Biochemist: The target is a DnaA N-terminal domain-containing protein from Bacteroidota: MTALTVWNNCLSFVKDNIQLQAYKTWFEPIIPIKLQDNILSVQVPSKFFYEWLEEHYVKLLKVALTKELGKDAKLVYIIKMENNYGK
The starting binder is a nanobody: QVQLVESGGGPVEAGGSLRLSCAASGRTDGIFLMAWFRQAPGKEREFLSVLIWVLGLISIADSVKGRFTMSRDPAKITVYLQMNGLKPEDTAVYYCAAQTSGGHVLVEEPSSYDDWGQGTQVTVSS

The predicted pose of the binder on its target:
């Protein structure tokens, strides 16, 4: 399975368990980057996003990731500044 | 526990280049992340780059993208930081850091890393 497929499955679960505005605010900006074995890396817009997700949604994320990748699933967050092609 | 040894620092003129190395030893079979940070006097540690070992994924901080590149030696647990176009503002102690498997970590955060080298000084003269 690809990182995009796994993440979209996780998001489908998340979307059913939180209010739509919270989903749009905190989960839609997350970009899946790479998956190998049980390790998924994702890009978040800022450290504040990472802190908010881990403070408020860590249990939900763990359930979603466990369903897709098993009990030993690992999630890695990366802040990647947007690179404009004209820069 | 992982022991990390940085090398390759020193004085360099502005516009010059340096290549830093970080060799890992000890219990290296659990290494999940290896990263470069730097700390200038009076400032907090600044994230520069990370390798997510199993994924082979490298991410570089935007502040140094285009000037710094990270790589690894495929034959041993060693990472490199190639630094080009050095400026006086790059003067700092450069640290290598490692993290063994944890999950739910932010790669740019110093608190995500369990083991740190003693650092190597880079001094860029104008």
């Amino acid at each position: 399975m690809t990182a995009l497929t796994v993440w979209n499955n996780c998001l489908s679960f998340v979307k059913d368990n939180i209010q739509l505005q919270a989903y749009k605010t905190w989960f839609e900006p997350i970009i899946p980057i790479k998956l190998q074995d049980n390790i998924l890396s994702v890009q978040v817009p800022s450290k504040f996003f990472y802190e908010w997700l881990e403070e408020h949604y860590v249990k939900l994320l763990k359930v979603a990731l466990t369903k897709e990748l098993g009990k030993d699933a690992k999630l890695v967050y990366i802040i990647k500044m947007e690179n404009n092609y004209g820069k | 526990q992982v022991q990390l040894v940085e090398s390759g620092g020193g004085p360099v003129e502005a516009g010059g280049s340096l290549r830093l190395s970080c060799a890992a030893s000890g219990r290296t079979d659990g290494i999940f992340l290896m990263a470069w940070f730097r700390q200038a006097p009076g400032k907090e540690r600044e994230f520069l780059s990370v390798l997510i070992w199993v994924l082979g994924l490298i991410s570089i901080a935007d502040s140094v993208k285009g000037r710094f590149t990270m790589s690894r030696d495929p034959a041993k647990i060693t990472v490199y930081l190639q630094m080009n176009g050095l400026k006086p503002e790059d003067t700092a102690v450069y640290y290598c850091a490692a993290q063994t498997s944890g999950g739910h970590v932010l790669v740019e955060e110093p608190s995500s890393y369990d083991d740190w080298g003693q650092g190597t000084q880079v001094t860029v003269s104008s």
With each chain numbered sequentially, where is the site?

Structural biologist: All structures and binding effects here are computed, not measured. The binder's CDR3 pairs backbone to backbone with a target strand at Leu75 and Tyr77, and its side chains reach the target's helices. CDR1 and CDR2 lie around target Ile39.

Biochemist: Taking the start as the template, what does V54L do? Val54 in CDR2 rests on target Ile39.

Structural biologist: Predicted affinity is about the same, so the template stays. Leucine still meets Ile39 and hydrogen-bonds to the target's Gln36 backbone, but binder Val105 loses its backbone bond to target Leu75. These effects may cancel.

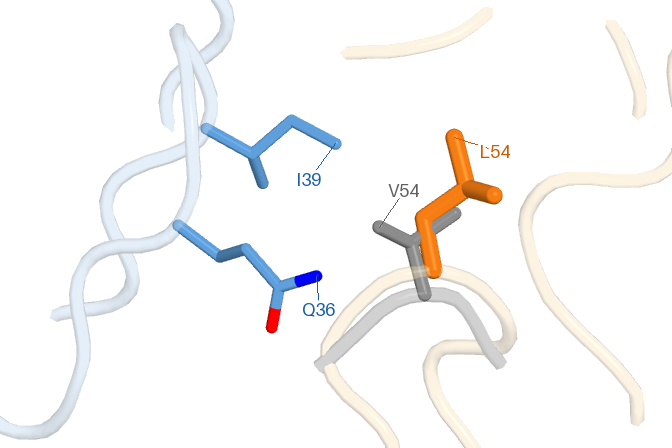
V54L beside target Gln36 and Ile39, with the old side chain gray, the new one orange and target residues blue. Throughout, dashed lines are the polar contacts of just the one model drawn; the description keeps to bonds found in a majority of the models.

Biochemist: And V54K/G103S? Gly103 in CDR3 only grazes target Lys74 and Leu75.

Structural biologist: The modelled interface improves, and this becomes the template. Lys54 keeps the Ile39 contact, while Ser103 takes over a backbone bond to Leu75 from binder His104. Binder Gly102 gains a hydrogen bond involving the backbone with target Lys74, and binder Leu55 and Val105 now meet target Leu35 and Val76, respectively. The loops may be better seated, though neither replacement can be credited alone.

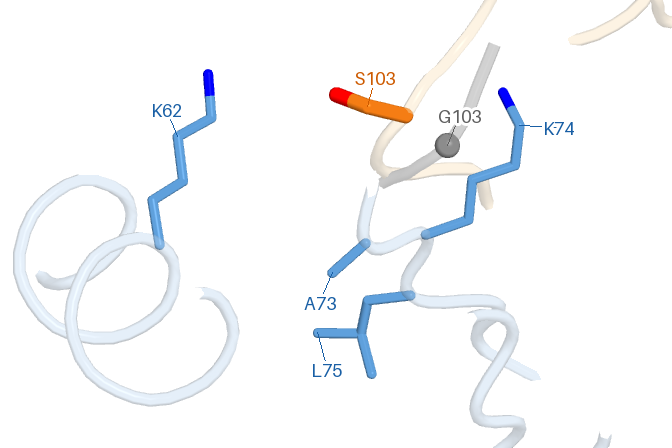
G103S with target Lys62, Ala73, Lys74 and Leu75.

Biochemist: His104 hydrogen-bonds to target Glu54 and lies against Lys62 and Leu75. What about H104F?

Structural biologist: Predicted binding is weaker. Phenylalanine contacts target Val58, Leu61, Lys62, Leu65 and Leu75, but cannot hydrogen-bond to Glu54, and binder Leu55 loses target Leu35. The added hydrophobic contact apparently fails to make up for the polar one.

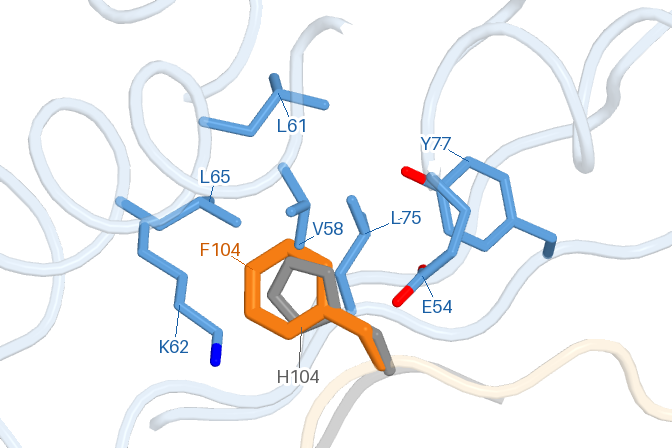
H104F among target Glu54, Val58, Leu61, Lys62, Leu65 and Leu75.

Biochemist: How does E108S fare? Glu108 in CDR3 lies on target Ile78 and Ile79 and hydrogen-bonds to the Ile79 backbone.

Structural biologist: Computed binding holds steady, and the template is unchanged. Serine hardly reaches Ile79, while binder Glu109 packs more against target Lys47. Either that compensates or the glutamate's contacts contribute little.

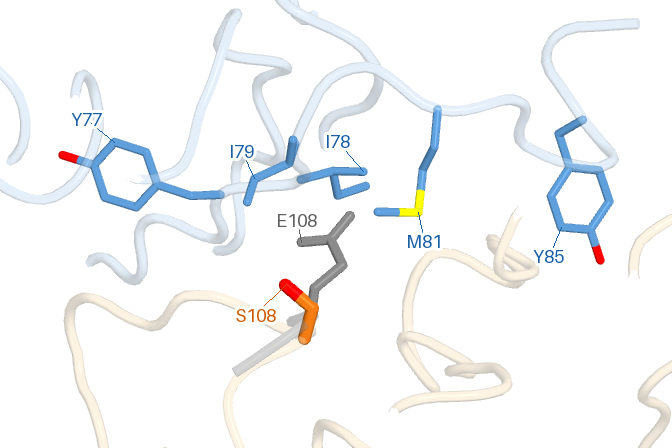
E108S near target Tyr77, Ile78 and Ile79.

Biochemist: What about G56N/T100S? Gly56 in CDR2 brushes target Lys34, and Thr100 in CDR3 brushes Lys74.

Structural biologist: Predicted affinity is higher, and both replacements enter the template. Each new residue remains just as peripheral, so the contacts don't explain the gain.

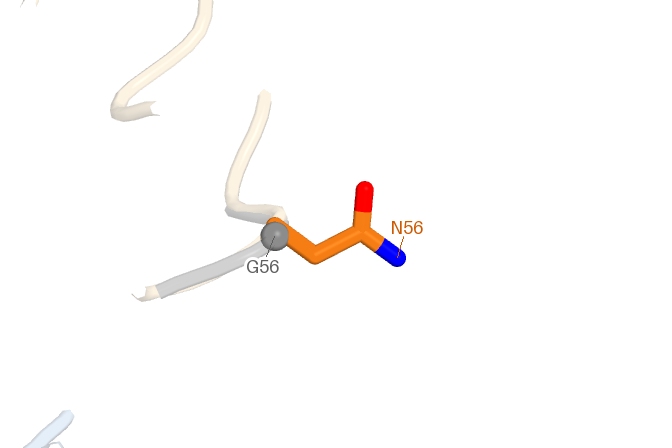
G56N, with no target residue near enough to draw.

Biochemist: Take L55F/V107G. Leu55 covers target Lys34, Leu35, Gln36 and Ile39, with a backbone hydrogen bond to Lys34. Val107 pairs with the target's Tyr77 backbone and rests on Ile78.

Structural biologist: The modelled interface deteriorates sharply, leaving no reliable pose from which to read contacts. Phenylalanine may be too bulky for leucine's place, and glycine both removes a packing side chain and favors strands less than valine. Either could be responsible.

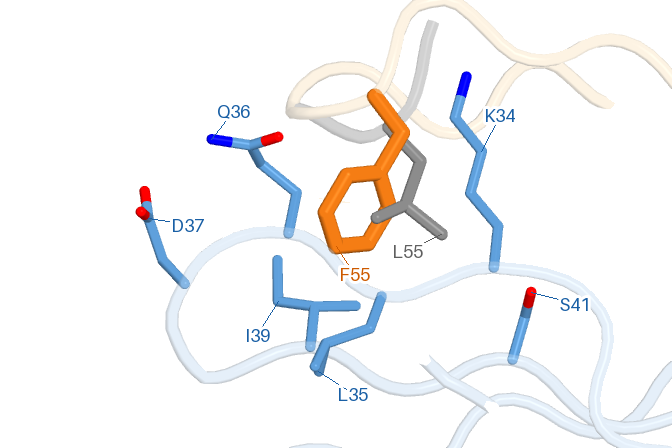
L55F laid onto the template's pose, beside target Lys34, Leu35, Gln36 and Ile39.

Biochemist: In this template, Phe32 of CDR1 sits against target Lys74 and Val76. What does F32L do?

Structural biologist: It is expected to enhance affinity, and is carried forward. Leucine keeps Val76 and trades Lys74 for Ile39. A smaller, branched side chain probably fits this aliphatic patch better than a flat ring.

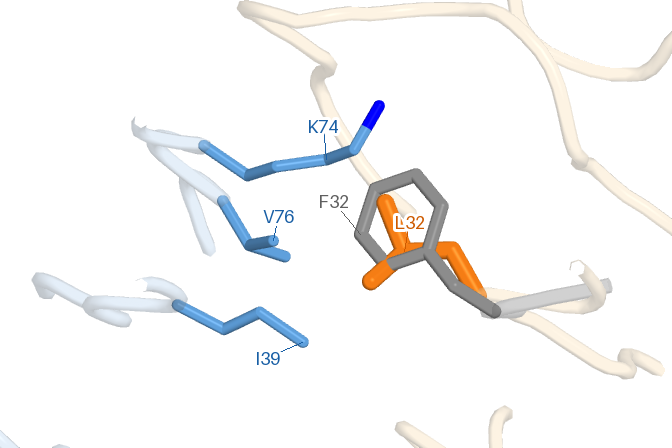
F32L with target Ile39, Lys74 and Val76.

Biochemist: And L57A/H104F? Leu57 in CDR2 contacts target Ile33, and His104 still bonds to target Glu54.

Structural biologist: Computed binding goes down. Alanine gives up Ile33 and merely skims target Lys34. Phe104 again trades the Glu54 bond for hydrophobic contacts, now including target Tyr77. H104F was unfavorable by itself, so the alanine's share is unclear.

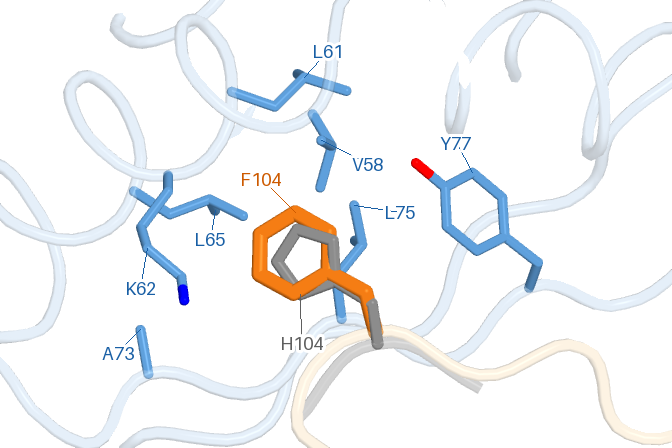
H104F with target Val58, Leu61, Lys62, Leu65, Leu75 and Tyr77.

Biochemist: What happens with L33D/E108D? Binder Leu33 in CDR1 scarcely meets target Val76, while Glu108 holds Ile78 and Ile79.

Structural biologist: Predicted affinity is much lower. Asp33 has no stable target contact, and Asp108 keeps only packing on Ile79. Binder Val105 loses target Val76, though His104 gains target Tyr77. Since serine was tolerated at 108, I suspect the charge at 33, which might disturb how the binder's loops pack together.

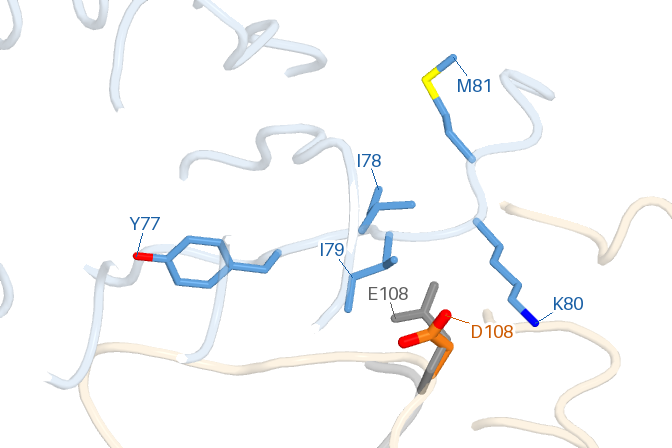
E108D near target Tyr77, Ile78, Ile79 and Lys80.

Biochemist: How about I52T/L55Y, both in CDR2? Ile52 rests on target Val76, and Leu55 on Lys34 through Gln36 and Ile39.

Structural biologist: Predicted binding is far weaker, and the complex has no dependable arrangement. Threonine brings a hydroxyl to a hydrophobic contact, and tyrosine again puts a ring at 55. Both are plausible causes, and this design cannot separate them.

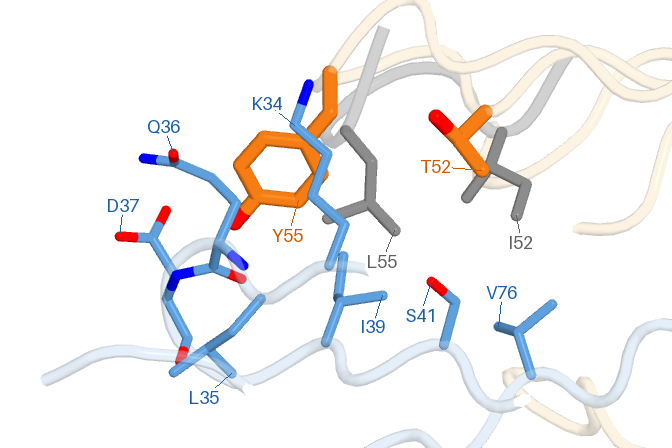
I52T/L55Y overlaid on the template's pose, with target Lys34, Gln36, Ile39 and Val76.

Biochemist: And L33F/L57T, where Leu33 is at the edge of target Val76 and Leu57 lies on target Ile33?

Structural biologist: This pair is expected to reduce affinity greatly. Phe33 reaches Val76, but binder Leu32, Ile52 and Val105 all lose it, and Thr57 lets go of Ile33. The ring may displace the side chains that covered Val76, although the threonine could also contribute.

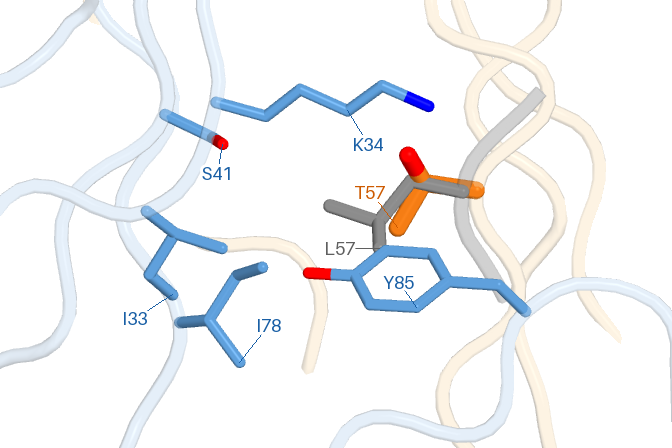
L57T near target Ile33, Lys34, Ser41 and Ile78.

Biochemist: What does I52L/E108R do to the contacts of Ile52 with target Val76 and of Glu108 with target Ile78 and Ile79?

Structural biologist: Computed binding goes down steeply. Leu52 still meets Val76, while Arg108 keeps Ile79 but loses Ile78 and the hydrogen bond. Serine lost those harmlessly, so the contacts alone don't explain this. A positive charge may suit the lysine-rich target poorly, or position 52 may need isoleucine's shape.

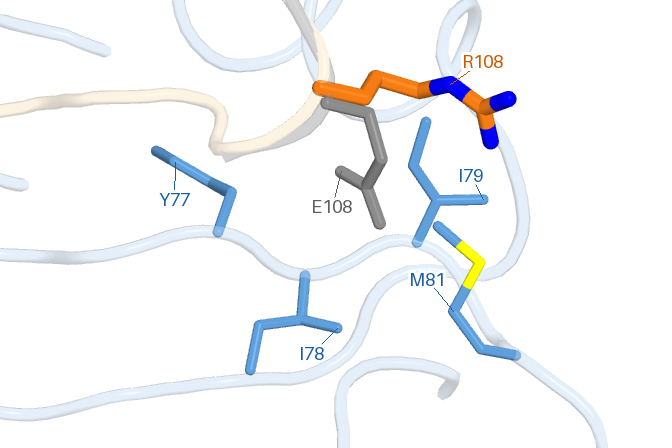
E108R with target Tyr77, Ile78, Ile79 and Met81.

Biochemist: Consider I52N/S103I. Ile52 contacts target Val76, and Ser103 pairs with the target's Leu75 backbone.

Structural biologist: The modelled interface deteriorates badly, and no placement of the binder is trustworthy. Asparagine is a poor chemical match for valine, and a branched isoleucine might crowd the strand pairing. Either or both may be the cause.

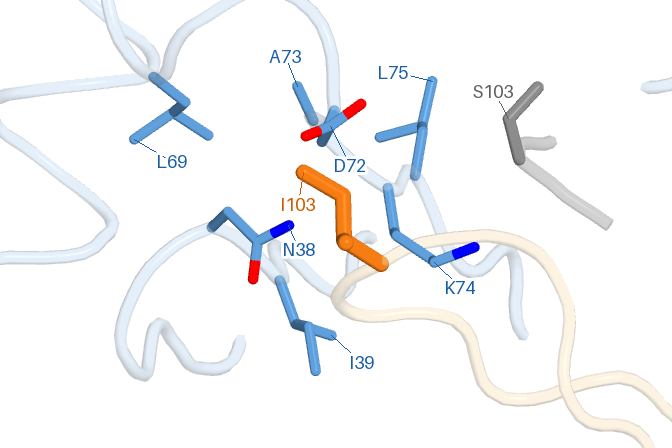
S103I superimposed on the template's pose, near target Ala73, Lys74 and Leu75.

Biochemist: Glu109 in CDR3 forms a salt bridge with target Lys47. What about E109D?

Structural biologist: Predicted affinity is essentially unchanged, and the template keeps glutamate. Aspartate makes the same salt bridge, presumably because the flexible lysine can reach a shorter acid.

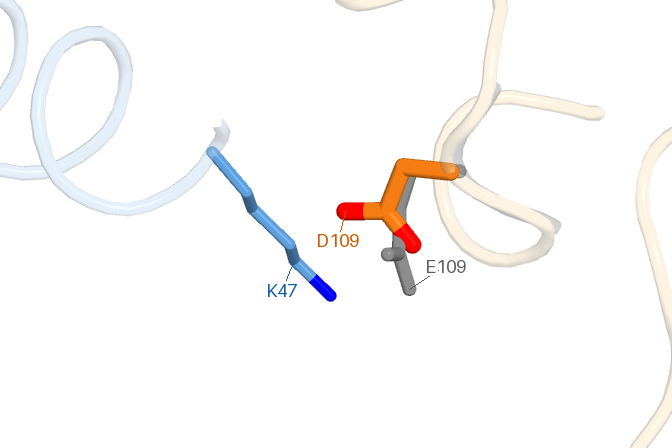
E109D with target Lys47.

Biochemist: And S103Y, at that backbone link to target Leu75?

Structural biologist: Predicted binding is weaker. The link survives and tyrosine leans on target Lys62, but binder His104 loses Lys62 and picks up target Val58. The ring seems to compete with its neighbor for space.

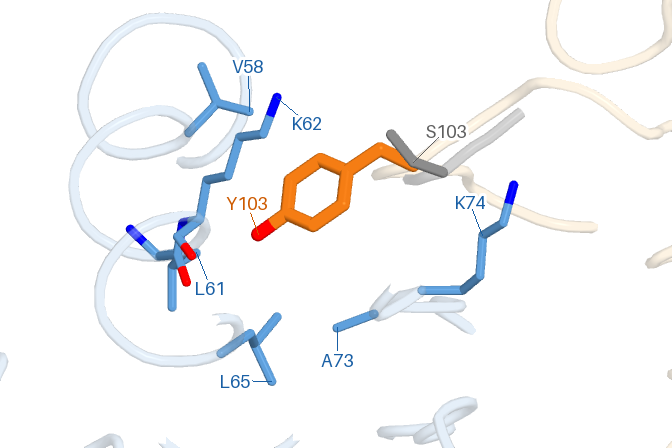
S103Y near target Val58, Leu61, Lys62 and Leu65.

Biochemist: What about L33H/S103N? Leu33 grazes target Val76, and Ser103 bonds to Leu75.

Structural biologist: Predicted affinity is far lower. Asn103 keeps the backbone bond and adds a hydrogen bond to target Lys74, while binder Gly102 loses its own. His33 meets Val76, but binder Leu32 loses both Val76 and target Ile39. As with phenylalanine, a ring at 33 may disrupt this patch, though its effect isn't isolated.

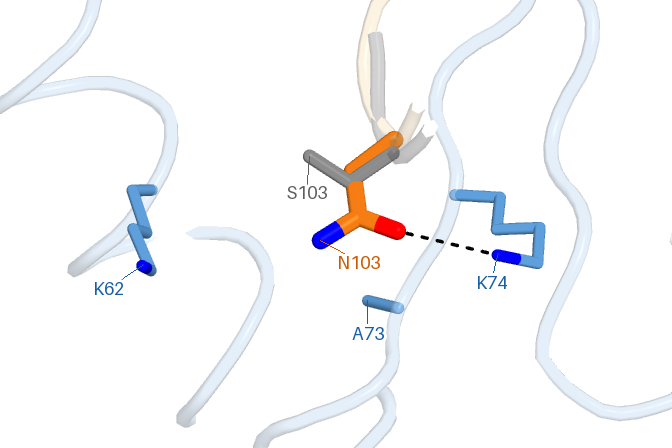
S103N with target Lys62, Ala73 and Lys74.

Biochemist: Leu106 in CDR3 nestles against target Tyr50, Tyr77 and Ile79. How does L106F fare?

Structural biologist: Computed binding goes down. Phenylalanine keeps those partners and adds target Lys47, and binder His104 gains target Leu61. However, binder Glu108 loses target Ile78 and its bond to Ile79. Serine at 108 showed that such losses can be tolerated, so they may simply signal a loop shifted by the larger ring.

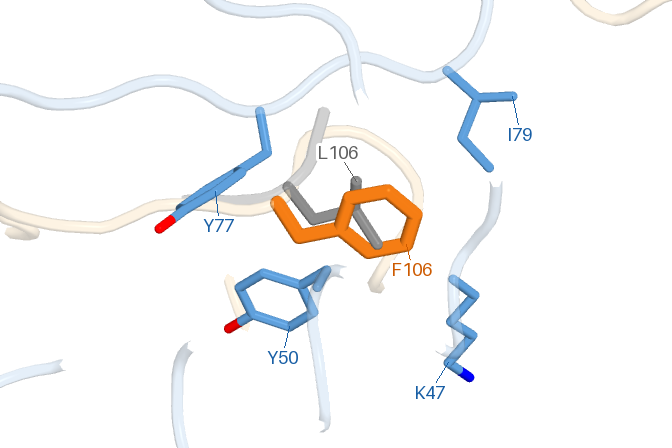
L106F among target Lys47, Tyr50, Tyr77 and Ile79.

Biochemist: And L57N/H104N? Leu57 lies on target Ile33, and His104 engages target Glu54, Lys62 and Leu75.

Structural biologist: Predicted binding is much weaker. Asn57 makes only glancing contacts. Asn104 hydrogen-bonds to Glu54 and the Leu75 backbone but loses Lys62. Binder Gly102 and Ser103 lose their hydrogen bonds to the target and Leu32 loses target Val76, although Glu109 packs more on target Lys47. Keeping the Glu54 bond is evidently not enough in this pair, but either replacement could cause the loosening.

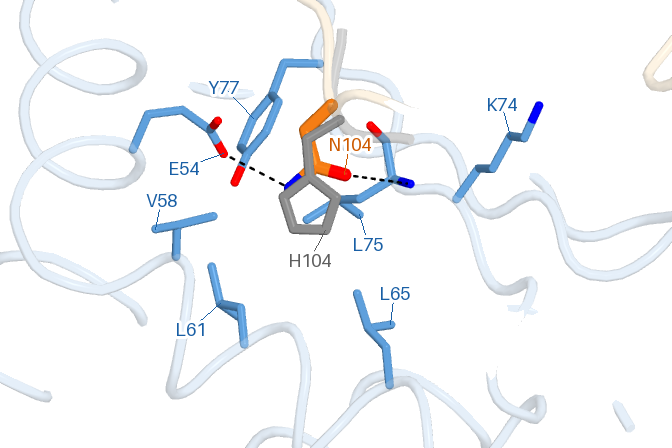
H104N with target Glu54, Val58, Lys74, Leu75 and Tyr77.

Biochemist: Which design is best overall?

Structural biologist: The template carrying F32L/V54K/G56N/T100S/G103S. Its predicted affinity is far higher than the start's, and its interface is modelled with confidence. Its sequence is: QVQLVESGGGPVEAGGSLRLSCAASGRTDGILLMAWFRQAPGKEREFLSVLIWKLNLISIADSVKGRFTMSRDPAKITVYLQMNGLKPEDTAVYYCAAQSSGSHVLVEEPSSYDDWGQGTQVTVSS

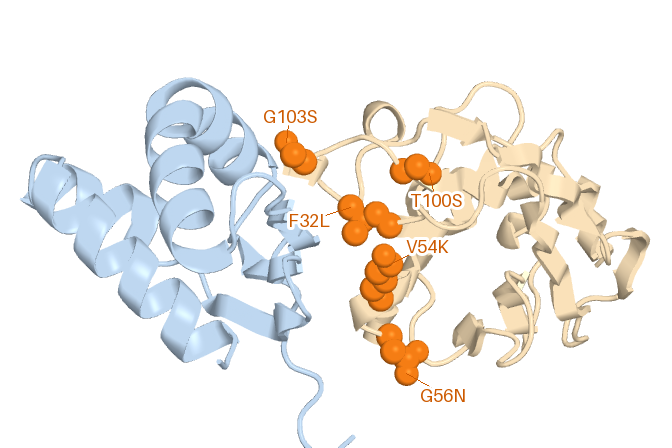
The final complex, with the target pale blue, the binder pale orange and side chains that differ from the start as orange spheres.

Biochemist: So what does this target want from a binder?

Structural biologist: The predictions favor a CDR3 that pairs with target Leu75 and Tyr77 through the backbones of binder residues 103, 105 and 107. They favor a small serine at 103, histidine at 104 facing target Glu54, and leucine at 106 against the target's tyrosines. Either acid at 109 serves target Lys47, and 108 accepts glutamate or serine.

Alongside that strand, they favor aliphatic side chains: binder Leu32, Ile52, Leu55 and Leu57 covering target Val76, Ile39 and Ile33. Position 54 accommodates valine, leucine or lysine.

They argue against phenylalanine at 32, 104 and 106 and tyrosine at 103, even where a ring adds contacts. Rings at 55, glycine at 107, aspartate or arginine at 108, and the replacements tried at 33, 52 and 57 also look risky, though those appear only in pairs. Overall, the predictions favor moderately sized side chains that leave the strand pairing and the packing around target Val76 intact.